Nanobody variants against a Bacillaceae antibiotic biosynthesis monooxygenase

The surface that the nanobody covered on this Bacillaceae antibiotic biosynthesis monooxygenase lay where helices met a beta strand. The helices presented charged and aromatic side chains, while the strand offered aliphatic side chains and backbone available for hydrogen bonding.

Target sequence: MITVLFEYKFEKKFLEDFKSRLKKSADPKFNSEPSNIGMNFMQREDEQNYYINLFIKYRSIEEYEERTRFERSQVEWNETWFSNDITHELLSVTIWKDFSPMS

Starting nanobody (VHH) sequence: EVQLVESGGGVVQPGRSLRLSCAASGFDISIYWMHWVRQAPGKGLEWIGNIYVPNIIKYNPSLKSLVTISRDDSTNTLYLQMNSLRAEDTAIYYCARGFYFRPNNISDFQYWGKGTLVTVSS

A model of the two together, with the target as the first chain:
């Protein structure tokens, strides 16, 4: 089990643009196996910006990589998330494992 | 097994250009943040820049005009193009896999190559 954390930042006026990109990326044409096993969004803000933490669970690093490779092989996916017209900034991508304090 | 192997170092005259390569194996470089770092003799580590996808590339502001980072996903290879080299660019150059778009702490990088030596000398 791993969790991949995507951290995004964007000016508040671009909230609907970010939501639109999330909706586009949820289109069934981007579905593949292996898929994530859970997804959670958290937000914070300052005066000018929203910050979005997207937590995505995968069974393994290999499944995360395979799914990501499938996504990035598609022109429309890359236009949605990596085009020159994006209004958000991807700050980081980090990989997390469950921590067991009793071991 | 994750491995990073730098190449293309050597002795080069001042004012010349040089391209370094970093061959990655055991993972797909198109998925991760990839970094270039250097260490001049007797100095600490200096972050050069990184790449995540072709249009998400960041540079150390002091080096921005001198370097270009790129990659070839089909060969799983990261590149550093360096121009107008000077004696102070003499260093061991490393590639690394990290998690951060802008690493304030280079010790956070997960995997490192062994480095390739660049000597700028007349």
């Amino acid at each position: 089990m791993i969790t991949v954390l995507f951290e995004y930042k964007f000016e508040k006026k671009f909230l609907e643009d970010f939501k639109s990109r999330l909706k586009k990326s949820a289109d069934p044409k981007f579905n593949s196996e292996p898929s994530n096993i859970g997804m959670n969004f958290m937000q914070r803000e300052d005066e000018q910006n929203y910050y979005i933490n997207l937590f995505i669970k995968y069974r393994s690093i290999e499944e995360y990589e395979e799914r990501t490779r499938f996504e990035r092989s598609q022109v429309e996916w890359n236009e949605t998330w990596f085009s020159n017209d994006i209004t958000h900034e991807l700050l980081s991508v980090t990989i997390w494992k469950d921590f067991s304090p009793m071991s | 097994e994750v491995q990073l192997v730098e190449s293309g170092g050597g002795v080069v005259q001042p004012g010349r250009s040089l391209r370094l390569s970093c061959a990655a194996s055991g993972f797909d470089i198109s998925i991760y943040w990839m970094h270039w770092v250097r260490q001049a003799p007797g100095k600490g580590l200096e972050w050069i820049g990184n790449i995540y996808v072709p249009n998400i590339i960041k540079y150390n502001p002091s080096l921005k005009s001198l370097v270009t980072i790129s990659r070839d996903d089909s060969t799983n290879t990261l590149y550093l193009q360096m121009n107008s080299l000077r004696a102070e660019d003499t260093a061991i150059y490393y590639c690394a896999r990290g998690f951060y778009f802008r690493p304030n702490n280079i010790s956070d990088f997960q995997y490192w190559g062994k480095g390739t030596l660049v000597t700028v000398s007349s």

Numbering runs sequentially along each chain and follows no antibody scheme. However plausible, the structures and binding effects described here were predicted, not measured.

At the start, the binder's CDR1 loop lay against target Tyr64, Glu65, Thr68, Arg69 and Arg72 and reached Leu90. CDR2 met target Arg72, Phe82, Leu90 and Val93, and CDR3 followed the target strand from Leu91 to Ile95. Each candidate was made by mutating the parent, the best nanobody up to that point.

1. Mutating isoleucine 31 to glutamine and phenylalanine 101 to alanine was computed to be highly unfavorable. In the parent, Ile31 rested against target Tyr64, Glu65 and Thr68, and Phe101 against target Leu91. The candidate could not be placed reliably on the target, perhaps because two loops had lost nonpolar surface at once.

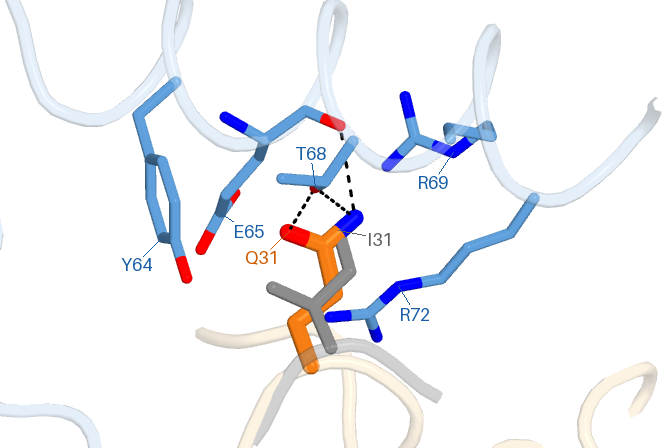
Isoleucine 31 (old side chain, gray) to glutamine (new, orange), with target Tyr64, Glu65 and Thr68 in blue. In every panel, a dashed line is a polar contact in that particular model; the text counts only contacts that most of the models share.

2. The candidate with tyrosine 52 to histidine, phenylalanine 101 to asparagine and arginine 102 to asparagine scored below the parent. His52 kept the hydrogen bond to target Arg72 but lost the tyrosine's packing against target Arg72, Leu90 and Val93. Asn101 traded contact with target Leu91 for a hydrogen bond to the Leu90 backbone, and position 102 stayed unengaged. Polar bonds apparently did not make up for the larger rings.

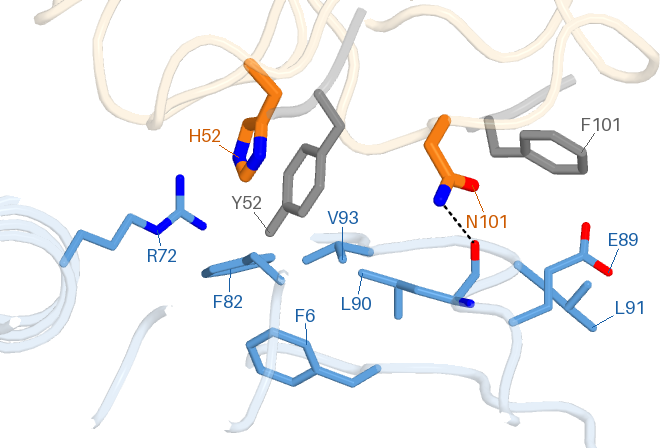
Tyrosine 52 to histidine and phenylalanine 101 to asparagine, near target Arg72, Leu90 and Leu91.

3. Serine 30 to glycine with tyrosine 32 to alanine was expected to give a weaker binder. Gly30 retained the backbone hydrogen bond to target Arg72, but Ala32 lost both the hydrogen bond and the packing with target Glu65. The binder shifted, bringing its Tyr100 and Phe101 onto target Ile61 and taking its Trp33 and Tyr52 off target Leu90. Tyr32 may have helped anchor the pose.

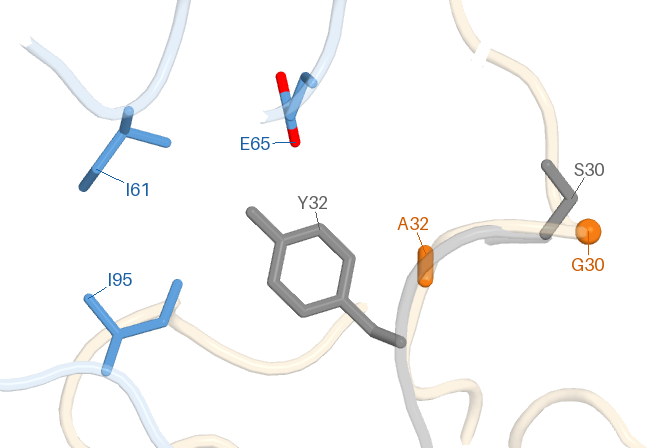
Tyrosine 32 to alanine and serine 30 to glycine, with target Ile61, Glu65 and Ile95.

4. Serine 30 to threonine and phenylalanine 99 to proline together scored above the parent and were carried forward. Both positions kept their backbone hydrogen bonds, to target Arg72 and Val93 respectively. Pro99 still touched target Thr94, though no longer Ile95. These contacts did not explain the gain; proline may have stiffened CDR3 in a suitable shape, but neither mutation was tested alone.

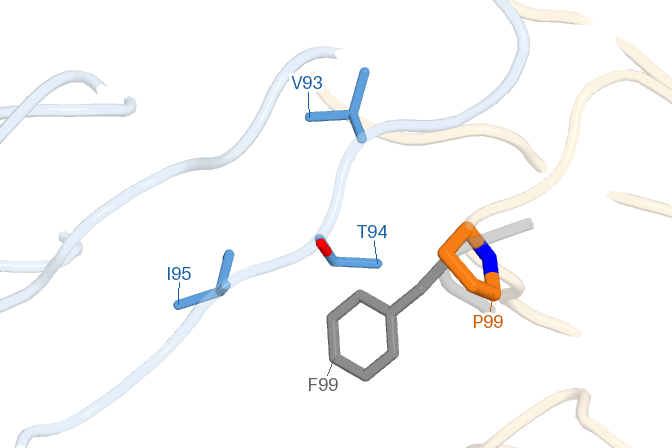
Phenylalanine 99 to proline, beside target Val93, Thr94 and Ile95.

5. A much weaker binder was expected from aspartate 28 to glutamate, tyrosine 52 to aspartate and arginine 102 to leucine. The parent's Asp28 and Arg102 formed salt bridges with target Arg69 and Glu89, respectively, and its Tyr52 lay against target Arg72, Phe82 and Leu90. No dependable complex emerged. Aspartate could complement an arginine in charge, but was probably too short and polar to replace the ring.

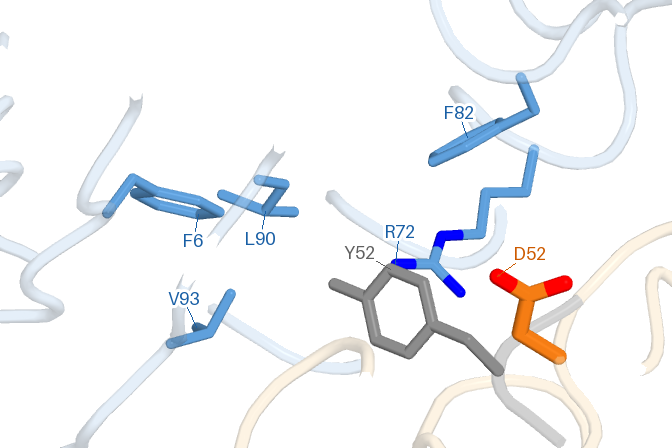
Tyrosine 52 to aspartate, among target Arg72, Phe82 and Leu90.

6. Threonine 30 to serine, valine 53 to serine and isoleucine 56 to glutamine were jointly computed to be unfavorable. Ser30 preserved the backbone bond. Ser53 stayed against target Phe82 but lost valine's contact with Arg72, and Gln56 only grazed target Phe82 and Ile86, where isoleucine had packed against the ring. Polar side chains seemed to cover this aromatic patch less well.

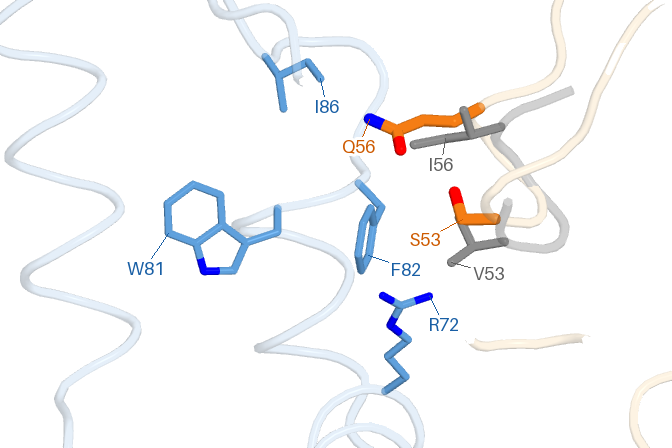
Valine 53 to serine and isoleucine 56 to glutamine, near target Arg72, Phe82 and Ile86.

7. With valine 53 to serine, tyrosine 100 to phenylalanine and arginine 102 to asparagine, the candidate scored far below the parent. The mutations removed a nonpolar branch beside target Arg72 and Phe82, the hydroxyl of a ring resting on target Ser92, and the charge paired with target Glu89. The resulting pose was too uncertain to show which mattered.

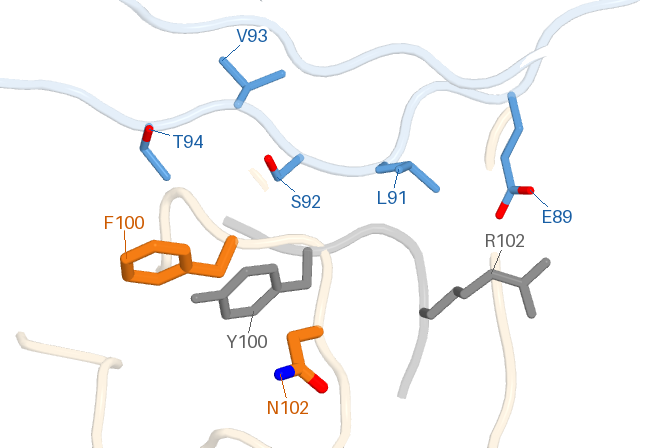
Tyrosine 100 to phenylalanine and arginine 102 to asparagine, along target Glu89, Leu91 and Ser92.

8. Changing tyrosine 32 to phenylalanine and isoleucine 56 to tyrosine was computed to be strongly unfavorable. The parent's Tyr32 had touched target Glu65 and Ile95 and hydrogen-bonded to the glutamate, which a phenylalanine side chain cannot do. Tyr56 also added bulk where isoleucine had met target Phe82. Either change might explain why no credible pose was found.

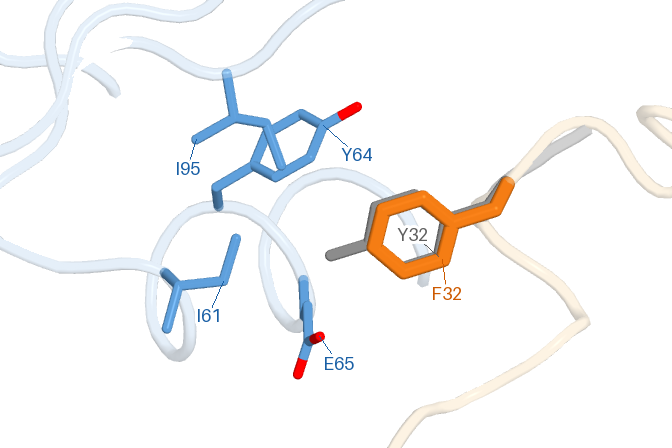
Tyrosine 32 to phenylalanine, with target Glu65 and Ile95.

9. The combination of threonine 30 to isoleucine, tyrosine 52 to leucine and valine 53 to serine scored far below the parent. All three original residues had contacted target Arg72, and the last two also met Phe82. The candidate had no reliable placement. Leucine, though hydrophobic, offered neither a flat ring nor a hydroxyl, which plausibly added to the loss around the arginine.

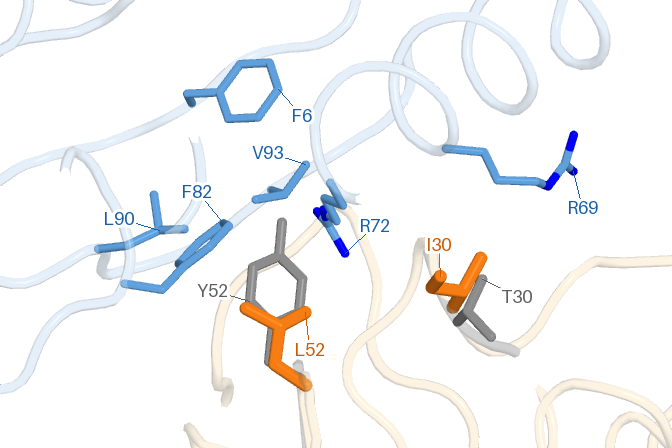
Tyrosine 52 to leucine and threonine 30 to isoleucine, overlaid on the parent's pose near target Arg69, Arg72 and Phe82.

10. Isoleucine 31 to tryptophan, isoleucine 56 to tyrosine and proline 99 to leucine were expected to make a far weaker binder. In the parent, Ile31 fitted against target Tyr64, Glu65, Thr68 and Arg69, Ile56 against target Phe82, and Pro99 against target Thr94. Every replacement was larger, so crowding was a possible cause, although no trustworthy complex was available to check.

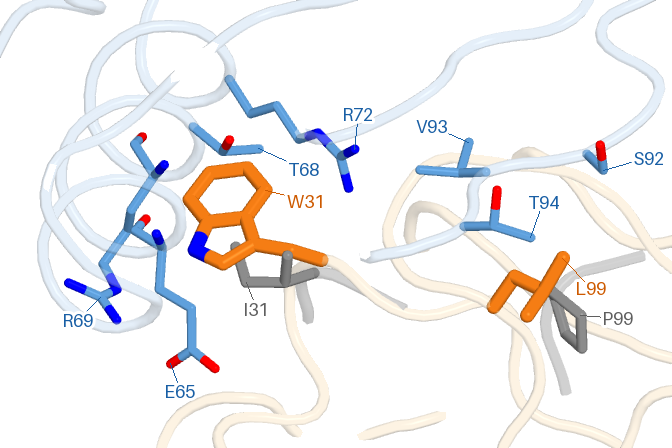
Isoleucine 31 to tryptophan and proline 99 to leucine, overlaid on the parent's pose near target Glu65, Thr68 and Thr94.

11. Pairing tyrosine 52 to glutamine with valine 53 to alanine was computed to be very unfavorable. The original pair had covered target Arg72 and Phe82, with the tyrosine extending to Leu90. The new contacts could not be established, but a flexible amide and a lone methyl group probably left this patch underfilled.

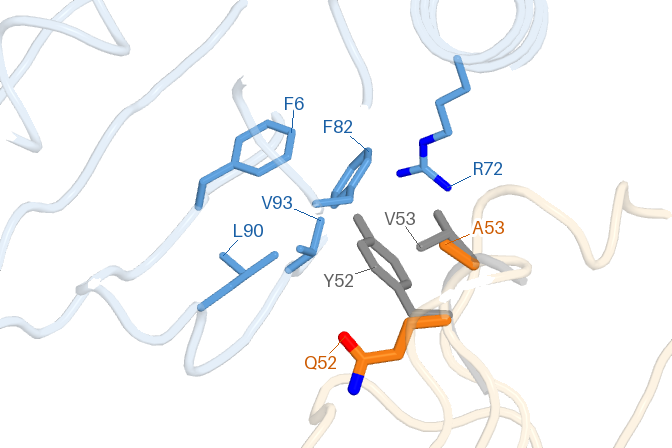
Tyrosine 52 to glutamine and valine 53 to alanine, overlaid on the parent's pose by target Arg72, Phe82 and Leu90.

12. The candidate carrying aspartate 28 to glutamate and arginine 102 to serine scored far below the parent. Glu28 kept the salt bridge to target Arg69 and avoided the like charge of target Glu65. Ser102 gave up the bridge to target Glu89, while binder Phe101 lost its packing on that glutamate and its backbone hydrogen bond with target Leu91. This loosening of Phe101 from the strand may have been the main cost.

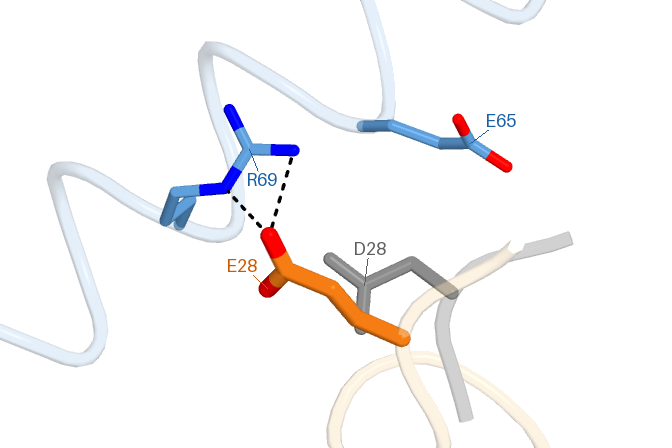
Aspartate 28 to glutamate, near target Glu65 and Arg69.

13. Isoleucine 31 to valine, tryptophan 33 to phenylalanine and isoleucine 56 to asparagine were expected to yield a stronger binder, which became the parent. Phe33 settled against target Leu90 and Val93, which tryptophan had only brushed. Val31 kept target Tyr64, Glu65 and Thr68 but released Arg69, and binder Asp28 gained a backbone hydrogen bond to target Glu65. A better CDR1 fit apparently outweighed the contact with target Phe82 that Asn56 lost.

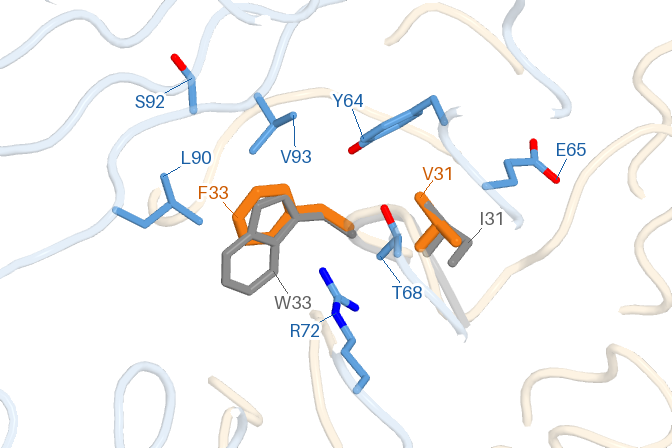
Isoleucine 31 to valine and tryptophan 33 to phenylalanine, with target Tyr64, Thr68, Leu90 and Val93.

14. Valine 31 to isoleucine with proline 99 to leucine was computed to be unfavorable. Both positions kept their partners, target Tyr64, Glu65 and Thr68 for the first and Val93 and Thr94 for the second, so their contacts offered no explanation. Binder Phe101 did lose its packing against target Glu89, suggesting a subtle change in CDR3.

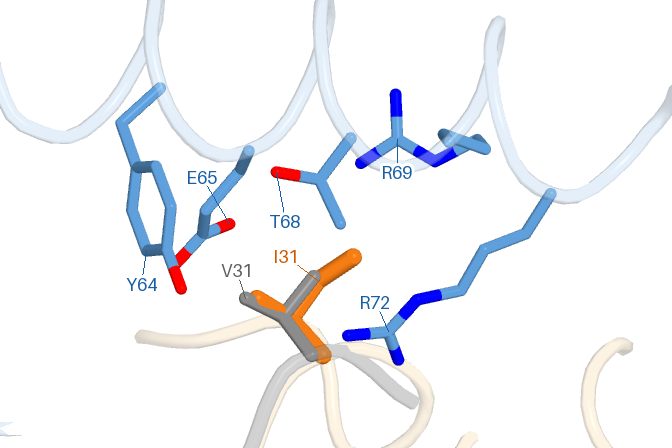
Valine 31 to isoleucine, beside target Tyr64, Glu65 and Thr68.

15. Mutating asparagine 55 to isoleucine and proline 99 to threonine gave a candidate that scored far below the parent. Ile55 touched target Phe82 but could not reproduce asparagine's hydrogen bond to its backbone. Thr99 preserved proline's contacts, yet binder Phe101 again came off target Glu89. The missing bond and a less constrained loop could both have contributed.

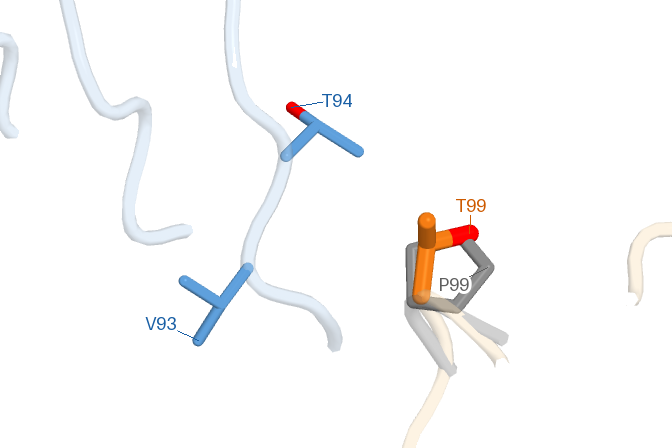
Proline 99 to threonine, with target Val93 and Thr94.

16. Valine 31 to leucine and valine 53 to threonine were expected to produce a much weaker binder. Leu31 lost target Tyr64, Thr53 lost target Arg72, and binder Phe33 exchanged target Val93 for Ser92. Although both mutations were conservative, leucine branches differently and threonine swaps a methyl for a hydroxyl, either of which might have disturbed a close fit.

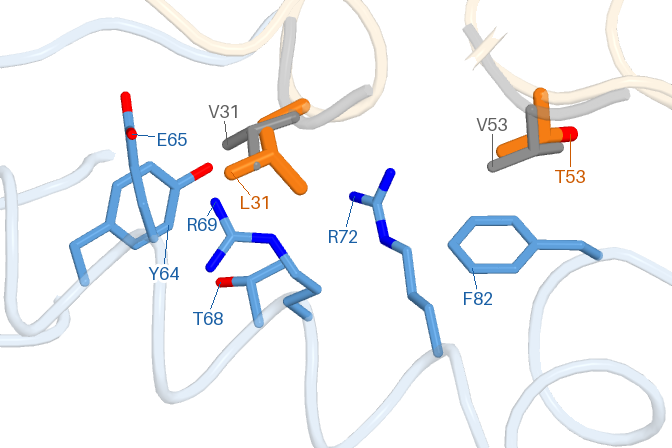
Valine 31 to leucine and valine 53 to threonine, near target Tyr64, Arg72 and Phe82.

17. Tyrosine 52 to isoleucine together with valine 53 to serine was computed to be highly unfavorable. Ile52 still met target Arg72 and Phe82 but lacked the hydrogen bond to Arg72 and the contact with Leu90. Ser53 exchanged its packing for a hydrogen bond to target Asn78. The binder moved, its Asn56 engaging target Phe82 while its Val31 left target Tyr64 and its Asp28 left target Glu65. The new contacts apparently did not compensate.

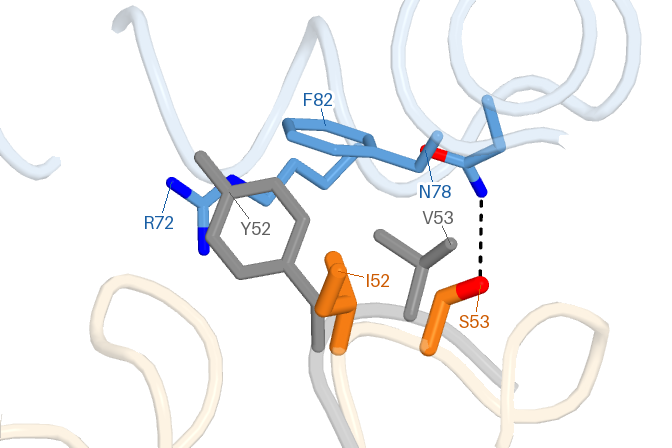
Tyrosine 52 to isoleucine and valine 53 to serine, with the parent overlaid on the new pose near target Arg72, Asn78 and Phe82.

18. With asparagine 56 to isoleucine and arginine 102 to aspartate, the candidate scored above the parent and was kept. Ile56 restored packing against target Phe82, and binder Phe33 added target Ser92. Asp102 lost the salt bridge to target Glu89 and only skimmed Leu91, but binder Phe101 held its strand contacts, unlike in candidate 12. The bridge thus appeared dispensable, though the gain could not be assigned to either mutation.

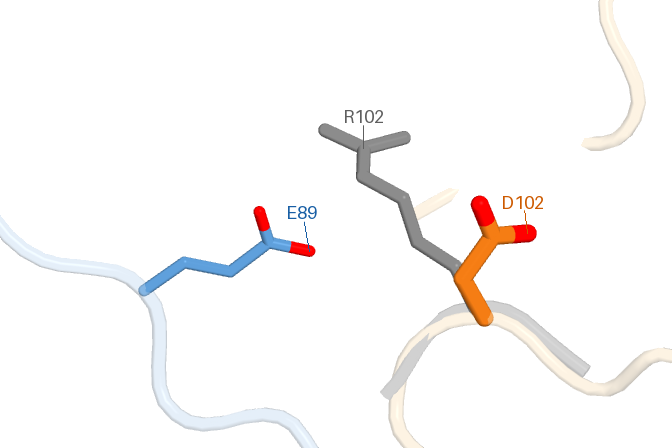
Arginine 102 to aspartate, with target Glu89.

Candidate 18 was the best overall and was expected to be a far stronger binder than the start, from which it differed by Thr30, Val31, Phe33, Pro99 and Asp102.

Final sequence: EVQLVESGGGVVQPGRSLRLSCAASGFDITVYFMHWVRQAPGKGLEWIGNIYVPNIIKYNPSLKSLVTISRDDSTNTLYLQMNSLRAEDTAIYYCARGPYFDPNNISDFQYWGKGTLVTVSS

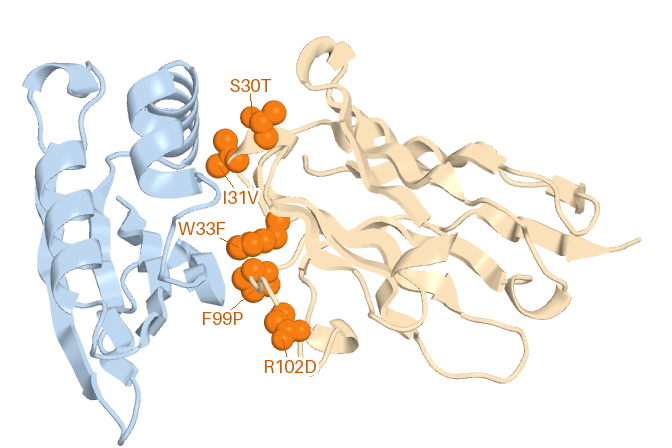
The final complex, with the target pale blue, the binder pale orange and side chains that differ from the start as orange spheres.

Along the target's helical face, the predictions favored a binder with an acidic residue at 28 for target Arg69, a backbone hydrogen bond from 30 to target Arg72, a compact valine at 31 and a tyrosine at 32 bonded to target Glu65. Around target Arg72 and Phe82, they favored the ring and hydroxyl of binder Tyr52, nonpolar Val53 and Ile56, and a hydrogen-bonding Asn55. Along the strand, they favored binder Phe33 against target Leu90 and Val93, with binder Pro99 and Phe101 pairing backbone to backbone with target Val93 and Leu91.

The predictions disfavored every candidate that replaced binder Tyr32, Tyr52, Val53, Asn55, Pro99 or Phe101, or put a bulky or polar side chain at 31. Because the mutations always came in groups, these preferences were best supported at the repeatedly varied positions 52 and 53.